# Tuning an antibody Fv against ribonuclease VapC

This site on the bacterial ribonuclease VapC mixes nonpolar helix surfaces with exposed backbone, several basic side chains and a few acidic ones. An antibody must cover the nonpolar parts while finding partners for the polar groups it shields from water.

Target sequence: MTDYILDTDTCIFWLKGSDRVDRRIRDVGPRALSIAVITECELYYGAYKSHRREQNIAVVDSLRRRVSTLHTSQETAPVYGALKADLSQRGEVLDDADILIASIALVHRRVLVTHNTKHFHRIPGLSIEDWV

Starting Fv: VH: QVQLQQSGPRLVRPSQTLSLTCAISGDSVDEEGALWSWIRQSPSRGLEWLGRTYYYEGFINDYAVSVKSRITVNPDTSRNQFTLQLNSVTPEDTALYYCARSVALLFYFDIWGQGTLVTVSS VL: QSALTQPASVSGSPGQSITISCTGTSSDKVNMDLLSWYQQHPDKAPKVLLYEVSARISGVSSRFSGSKSGNTASLTISGLQAEDQADYHCSSVDSKGRFVFGGGTKLTVL

In silico complex, binder last:
Amino acid sequence: MTDYILDTDTCIFWLKGSDRVDRRIRDVGPRALSIAVITECELYYGAYKSHRREQNIAVVDSLRRRVSTLHTSQETAPVYGALKADLSQRGEVLDDADILIASIALVHRRVLVTHNTKHFHRIPGLSIEDWV
Amino acid sequence: QVQLQQSGPRLVRPSQTLSLTCAISGDSVDEEGALWSWIRQSPSRGLEWLGRTYYYEGFINDYAVSVKSRITVNPDTSRNQFTLQLNSVTPEDTALYYCARSVALLFYFDIWGQGTLVTVSS
Amino acid sequence: QSALTQPASVSGSPGQSITISCTGTSSDKVNMDLLSWYQQHPDKAPKVLLYEVSARISGVSSRFSGSKSGNTASLTISGLQAEDQADYHCSSVDSKGRFVFGGGTKLTVL
């Protein structure tokens, strides 16, 4: 049984009605699905800044209840530090949020689901799928 | 605010096609994340979801199993509306018909049209 | 038969609490975690009260609450008032996201 962590872009495709993402979510089942708390932060920011604020907050609330939330831990910090140092030495730039999401995925041994495969392909040991 | 205004004939003869229109204001029929449904209500069957249309990389339709052989829901972006066509009607299709909006991932209808009572009889 | 079963009617007196049940049948595989409750007064469209079993729509009185045990969801109305007299419908979705409604429950306030 494969467990997944959804990146922010995949969650947005799902919220907008992507049939491809919705089918994969149904096939995988809710118990195998998670998002990082950082992704929750990004989704709520998008909802609060939108012109349909209350509707979009309710959508994020609903999504959050239907998946597991993964948090940082003592194990996340050294993984994050090692990844950021390695990427910096290679001259490869990734946002801190992306490095943190990848670190959570590695610590929890989850497959990262993202459409931004070019950015995350740089991270050694990270399993990636693209559901769109 | 989003509003739904229904129109269409209130009397249809058996074997003919029932056609209803739902005009949308305050939203677009192709707004991603919005789903546009037809629901009917009768004393014998209560509330019954018939089908929907929604836009994500093109229009997608889903229909209730009970009517899928007879139903079409057609979006029209130029008029910002969607229509119900129900073919080969019988008196059992006599009902109060509603159009309604739902939002992806929120499995409830937050906005309803005013309702149209359609009678199927000779 | 509907995939969601409700009692045909319930009644209560002002100030009392009442509960309306909605039971999913195993043969139709409706997702009881996505269950919603609607109130419908005569000659009006249904109005959603709760979604996802217990999440209250903004502006709906806290007298309306929802719960679930197994395949049975419950709407509880506390402090019953005359204006609560209405039809109540439950609704959920099947595995393909198609909506299903219960048969409805007429609430009479005595």

All structures and binding effects described here were computed, not measured. Antibody residues carry HC (heavy chain) or LC (light chain), unprefixed residues belong to VapC, and numbering is sequential along each chain. Each mutant was compared with its parent, the working design, meaning the best sequence so far.

## HC L106->A

HC L106, in CDR-H3, lay against the helical residues A58 and V59. The alanine variant showed reduced predicted binding. It could not be placed reliably on VapC, but truncation probably left this nonpolar patch uncovered.

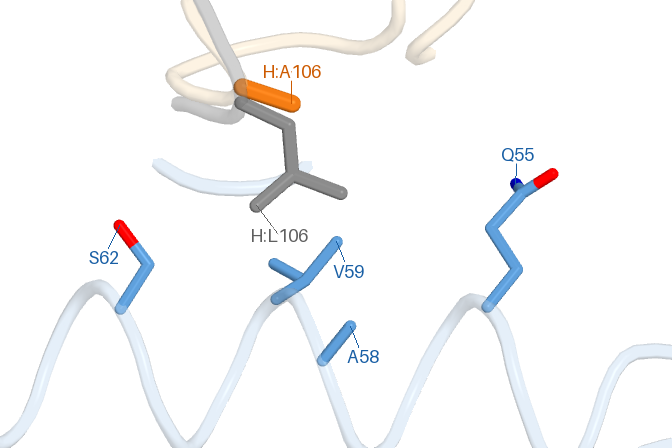
HC L106->A is overlaid on the earlier pose near Q55, A58, V59 and S62, with the old side chain gray, the new orange and the target blue. Throughout, dashed lines are the polar contacts of just the one model drawn; the text follows the consensus of the predictions, so the two can differ.

## HC G33->L

HC G33, in CDR-H1, formed a backbone-to-backbone hydrogen bond with K16. Leucine was predicted to reduce affinity. The resulting complex was uncertain, though a bulky side chain may have hindered the close approach that glycine allowed.

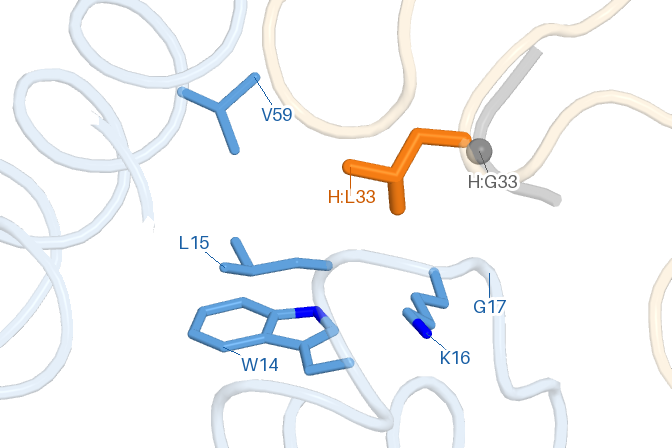
HC G33->L is overlaid on the earlier pose near W14, L15, K16, G17 and V59.

## HC Y56->W

HC Y56, in CDR-H2, covered K16, G17 and S18. The tryptophan variant was modelled as a worse binder than the working design. No dependable structure emerged, but the larger ring may have fitted this turn poorly.

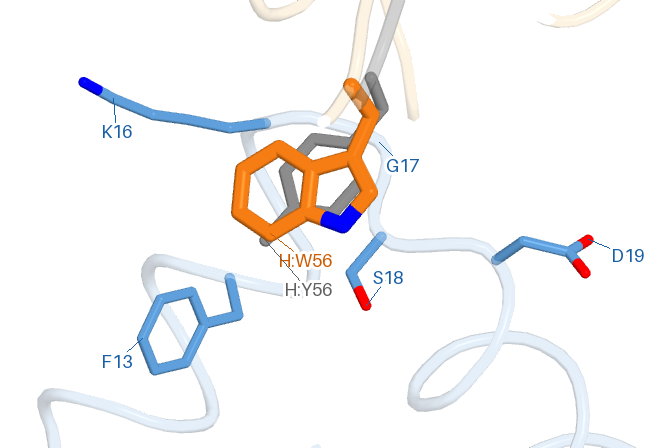
HC Y56->W is shown with F13, K16, G17, S18 and D19.

## HC E32->D

HC E32, in CDR-H1, rested against K16. Aspartate made the computed interaction weaker and left the binding geometry unresolved. Since the charge was retained, glutamate's extra reach probably mattered.

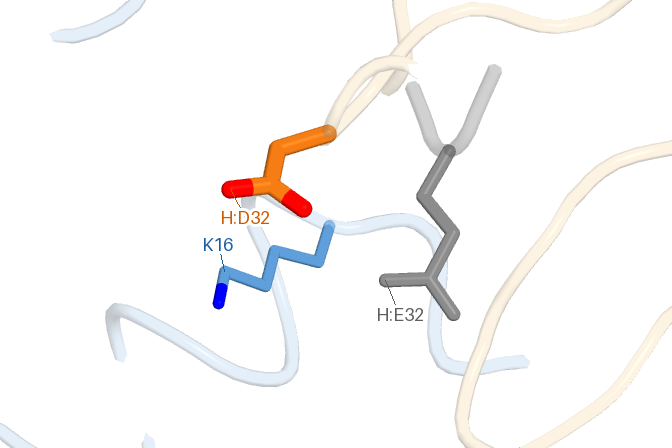
HC E32->D is shown beside K16.

## HC D27->S, HC L105->S and LC E52->Y

HC D27 (CDR-H1) formed a salt bridge with R52. HC L105 (CDR-H3) nestled against W14, L15 and L63, its backbone hydrogen-bonding to S62 and R66. LC E52 (CDR-L2) bonded to S62 and paired with R65.

The triple mutant showed reduced predicted binding and had no trustworthy placement. It removed two acids and a hydrophobic anchor together, so their individual costs could not be separated.

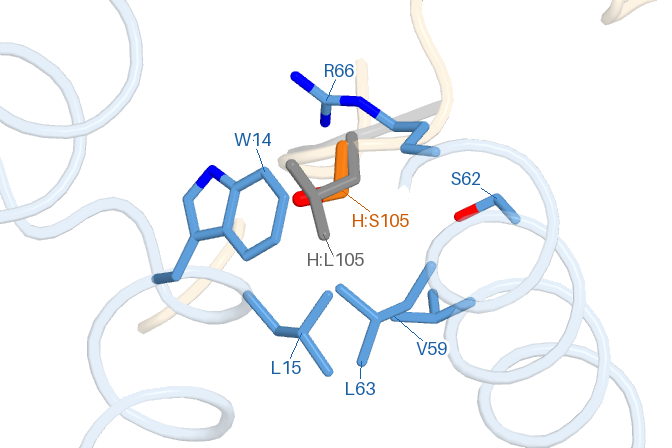
HC L105->S is shown among W14, L15, V59, S62, L63 and R66.

## LC L34->S

LC L34, in CDR-L1, only grazed R66. Serine was predicted to lower affinity, and the complex could not be modelled with confidence. So slight a contact did not explain the loss.

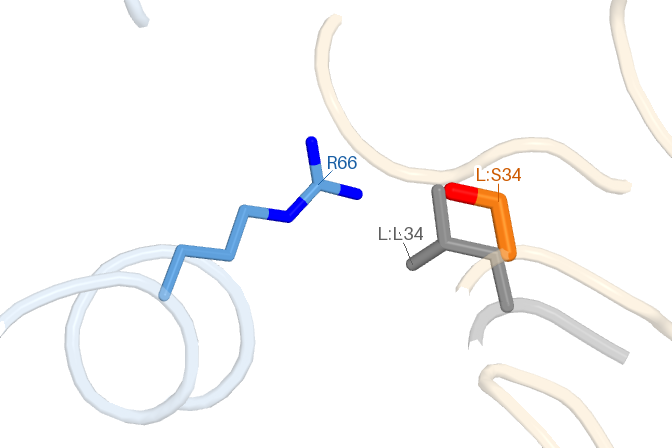
LC L34->S is shown beside R66.

## HC L106->P

Proline replaced the CDR-H3 leucine covering A58 and V59. This variant was a worse predicted binder, so the starting Fv remained the working design. Its structure was uncertain, but the alanine and proline results together suggested that the patch needed leucine's nonpolar reach.

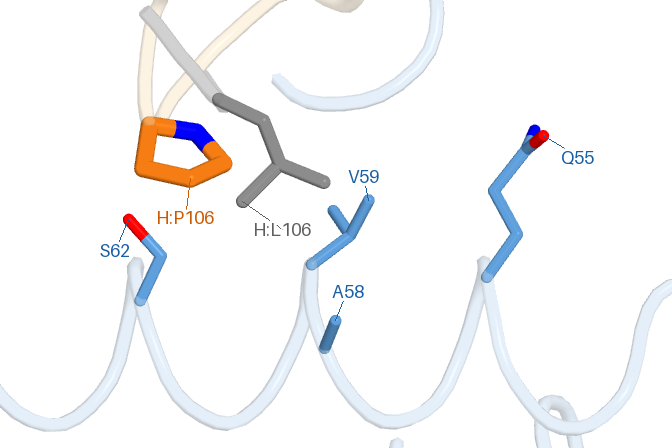
HC L106->P is overlaid on the earlier pose near Q55, A58, V59 and S62.

## HC A104->Q

HC A104, in CDR-H3, made only glancing contact with L15, G17 and V59. Glutamine made the modelled interaction stronger and entered the working design. It settled against L15 and G17, probably filling space that alanine had left empty.

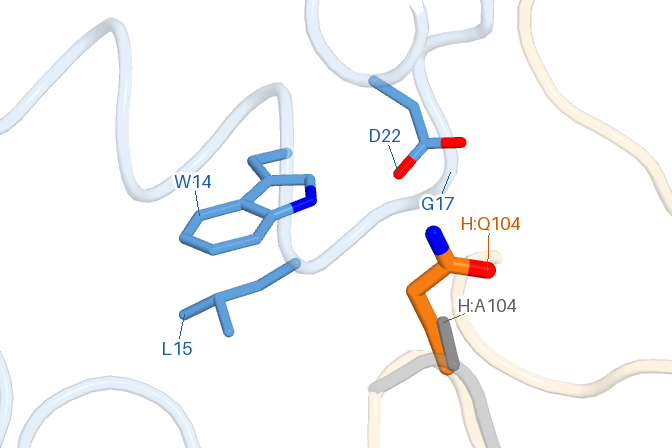
HC A104->Q is shown with W14, L15, G17 and D22.

## LC A55->I

LC A55, in CDR-L2, had no consistent contact with VapC. The isoleucine variant showed improved predicted binding and was carried forward. The new side chain just reached R65 and may have sheltered its aliphatic stem, although such light contact was an incomplete explanation.

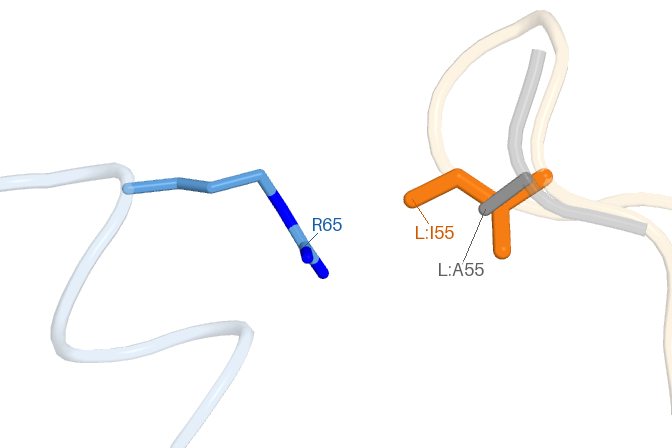
LC A55->I is shown beside R65.

## LC Y51->F

The framework residue LC Y51 brushed A58 and R65. Phenylalanine was predicted to preserve affinity and was not adopted. It kept only the light R65 contact, while the LC S95 backbone gained a hydrogen bond to R26. The hydroxyl appeared dispensable.

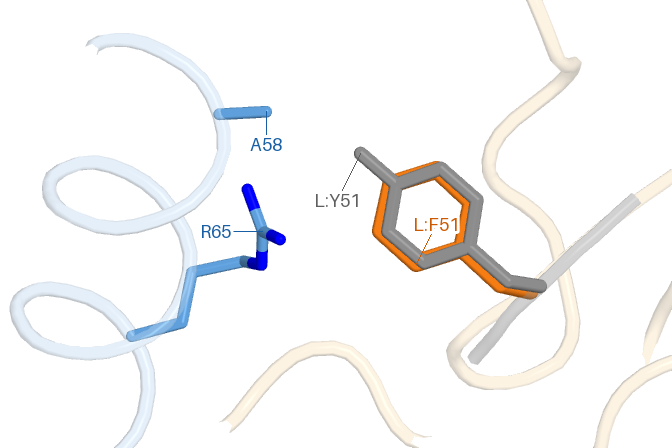
LC Y51->F is shown with A58 and R65.

## HC V103->Q

HC V103, in CDR-H3, leaned on Q55. The glutamine variant was computed to bind about as well as the working design, which stayed unchanged. Glutamine hydrogen-bonded to R52 and contacted V59. Elsewhere, HC E31 met R52 and LC S95 bonded to R26, but the HC G26 backbone lost its bond to R52. These changes may have cancelled out.

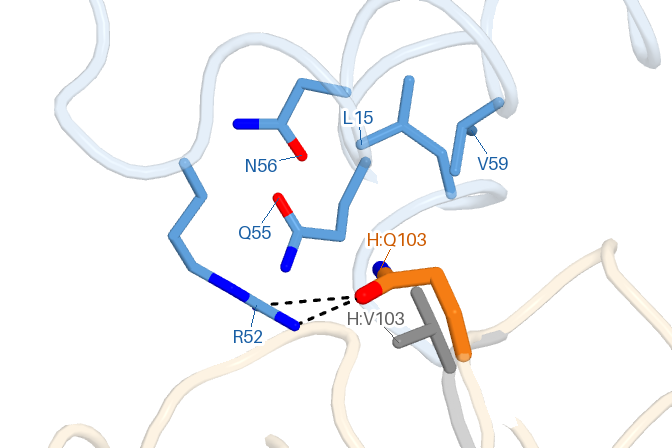
HC V103->Q is shown with L15, R52, Q55, N56 and V59.

## HC Y54->K

HC Y54, in CDR-H2, scarcely reached G17. Lysine strengthened the predicted interaction and was kept. It donated a hydrogen bond to the G17 backbone and formed a salt bridge with D19. A flexible cation apparently suited this acidic spot better than an aromatic ring did.

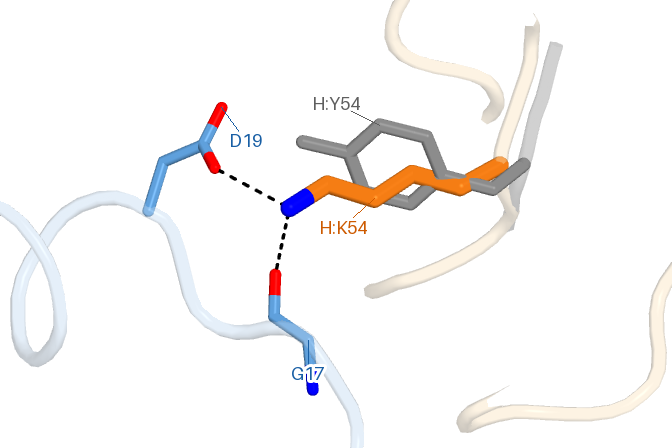
HC Y54->K is shown with G17 and D19.

## HC D27->G, HC V103->A and LC I55->V

HC D27 paired with R52, HC V103 lay against Q55, and LC I55 by now rested on R65. The triple mutant showed reduced computed binding and was set aside.

Glycine gave up the salt bridge, valine only skimmed R65, and alanine still contacted Q55. HC E31 gained a salt bridge to R52, while HC R101 lost its hydrogen bond to Q55. Poorer charge pairing or packing may have been responsible, but no substitution was isolated.

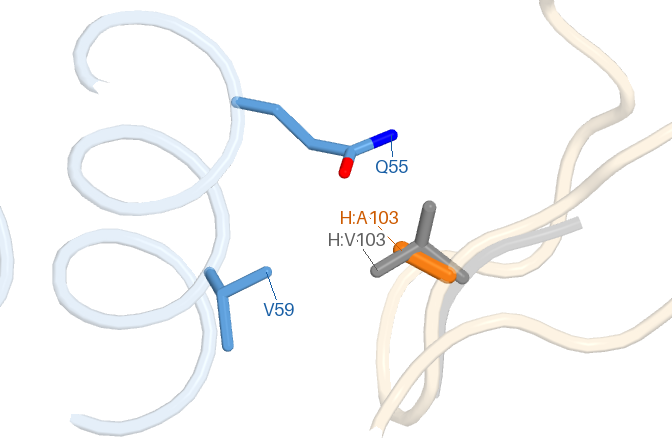
HC V103->A is shown with Q55 and V59.

## HC A34->L

HC A34, in CDR-H1, made no lasting target contact. Leucine was predicted to leave affinity about the same, and the working design kept alanine. The longer side chain reached the edge of Q55, probably burying too little surface to matter.

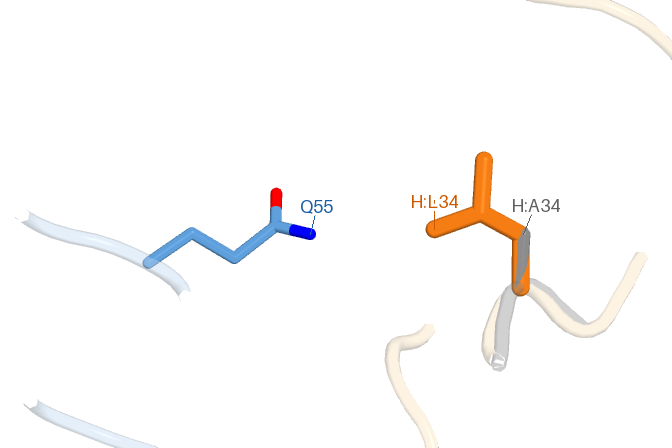
HC A34->L is shown beside Q55.

## HC Y56->F

HC Y56 spanned K16, G17 and S18. The phenylalanine variant was about as good a predicted binder as the working design and was not retained. Its ring covered the same residues plus F13. Alongside the tryptophan result, this suggested that ring size mattered more than the hydroxyl.

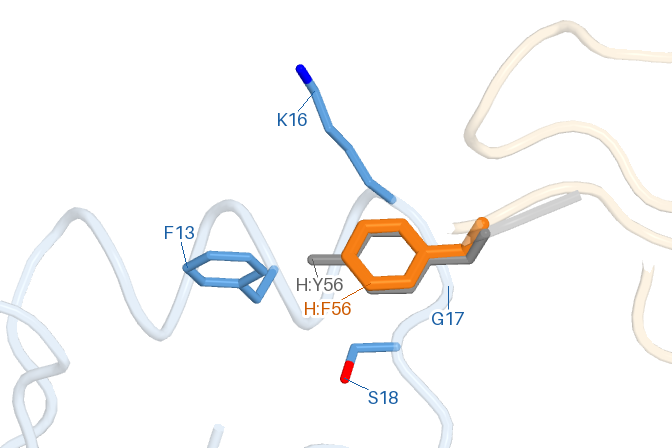
HC Y56->F is shown with F13, K16, G17 and S18.

## HC E31->Y, HC A34->L and HC I60->T

In the working design, HC E31 (CDR-H1) only grazed R52, HC A34 had no stable partner, and HC I60 (CDR-H2) lightly touched D19. Together, the substitutions made the modelled interaction stronger, and all three were carried forward.

Tyrosine lay against R52, threonine hydrogen-bonded to D19, and leucine brushed R52 and Q55. HC R101 lost its bond to Q55, which therefore seemed nonessential. Aromatic rings pair well with arginine, and hydroxyls with carboxylates, so either contact could have helped. Leucine alone had been neutral, but its role in this combination was unresolved.

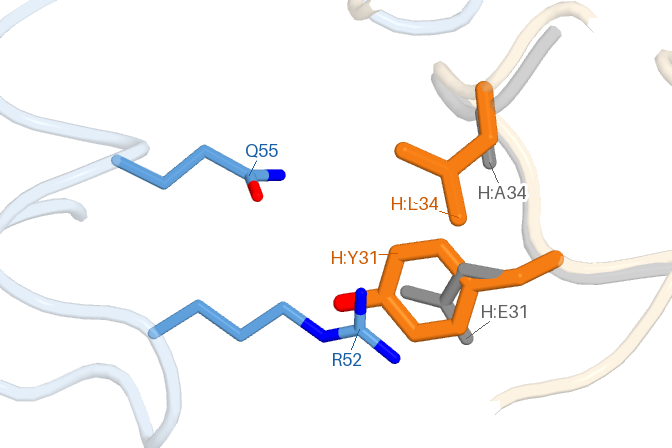
HC E31->Y and HC A34->L are shown with R52 and Q55.

## HC Q104->M

HC Q104 contacted L15 and G17 and by this stage also hydrogen-bonded to the W14 backbone. The methionine variant showed essentially unchanged predicted binding, so glutamine stayed. Methionine lost the hydrogen bond, kept the packing and reached D22, suggesting that filling the space mattered more than polarity.

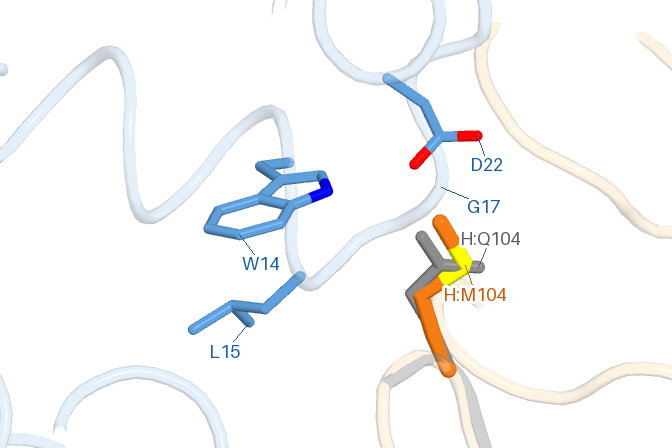
HC Q104->M is shown with W14, L15, G17 and D22.

## The resulting Fv

The best design combined HC E31->Y, HC A34->L, HC Y54->K, HC I60->T, HC A104->Q and LC A55->I. It was predicted to bind far better than the starting Fv, with a confidently modelled interface.

Final Fv: VH: QVQLQQSGPRLVRPSQTLSLTCAISGDSVDYEGLLWSWIRQSPSRGLEWLGRTKYYEGFTNDYAVSVKSRITVNPDTSRNQFTLQLNSVTPEDTALYYCARSVQLLFYFDIWGQGTLVTVSS VL: QSALTQPASVSGSPGQSITISCTGTSSDKVNMDLLSWYQQHPDKAPKVLLYEVSIRISGVSSRFSGSKSGNTASLTISGLQAEDQADYHCSSVDSKGRFVFGGGTKLTVL

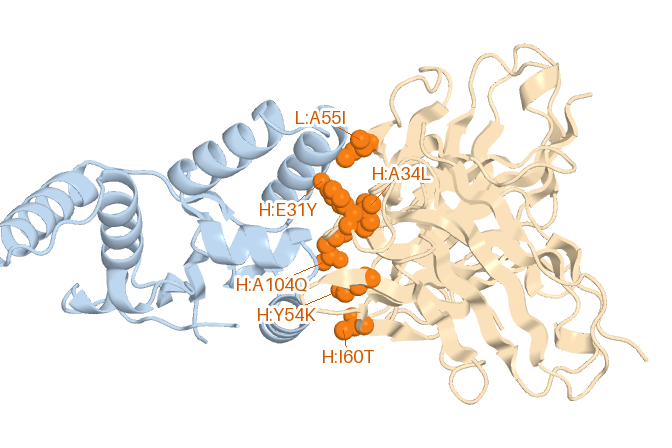
The final complex is shown with VapC in pale blue, the Fv in pale orange and side chains that differ from the start as orange spheres.

## What VapC asked of a binder

The predictions favored a hydrophobic CDR-H3 core: HC L105 against W14, L15, V59 and L63, HC L106 over A58 and V59, and HC F107 on R66. Beside it, HC position 104 did best with a long side chain, either glutamine or methionine. Around K16 and G17, the models preferred glycine at HC 33, glutamate at HC 32 and a single aromatic ring at HC 56.

At the rim, they favored matching each local charge. D19 was met by HC K54 and HC T60, R52 by HC D27 and HC Y31, and R65 by LC E52, with isoleucine preferred over alanine at nearby LC 55.

The predictions argued against alanine or proline at HC 106, added bulk at HC 33 or HC 56, a shorter acid at HC 32 and serine at LC 34. They also disfavored removing rim acids while trimming nonpolar contacts.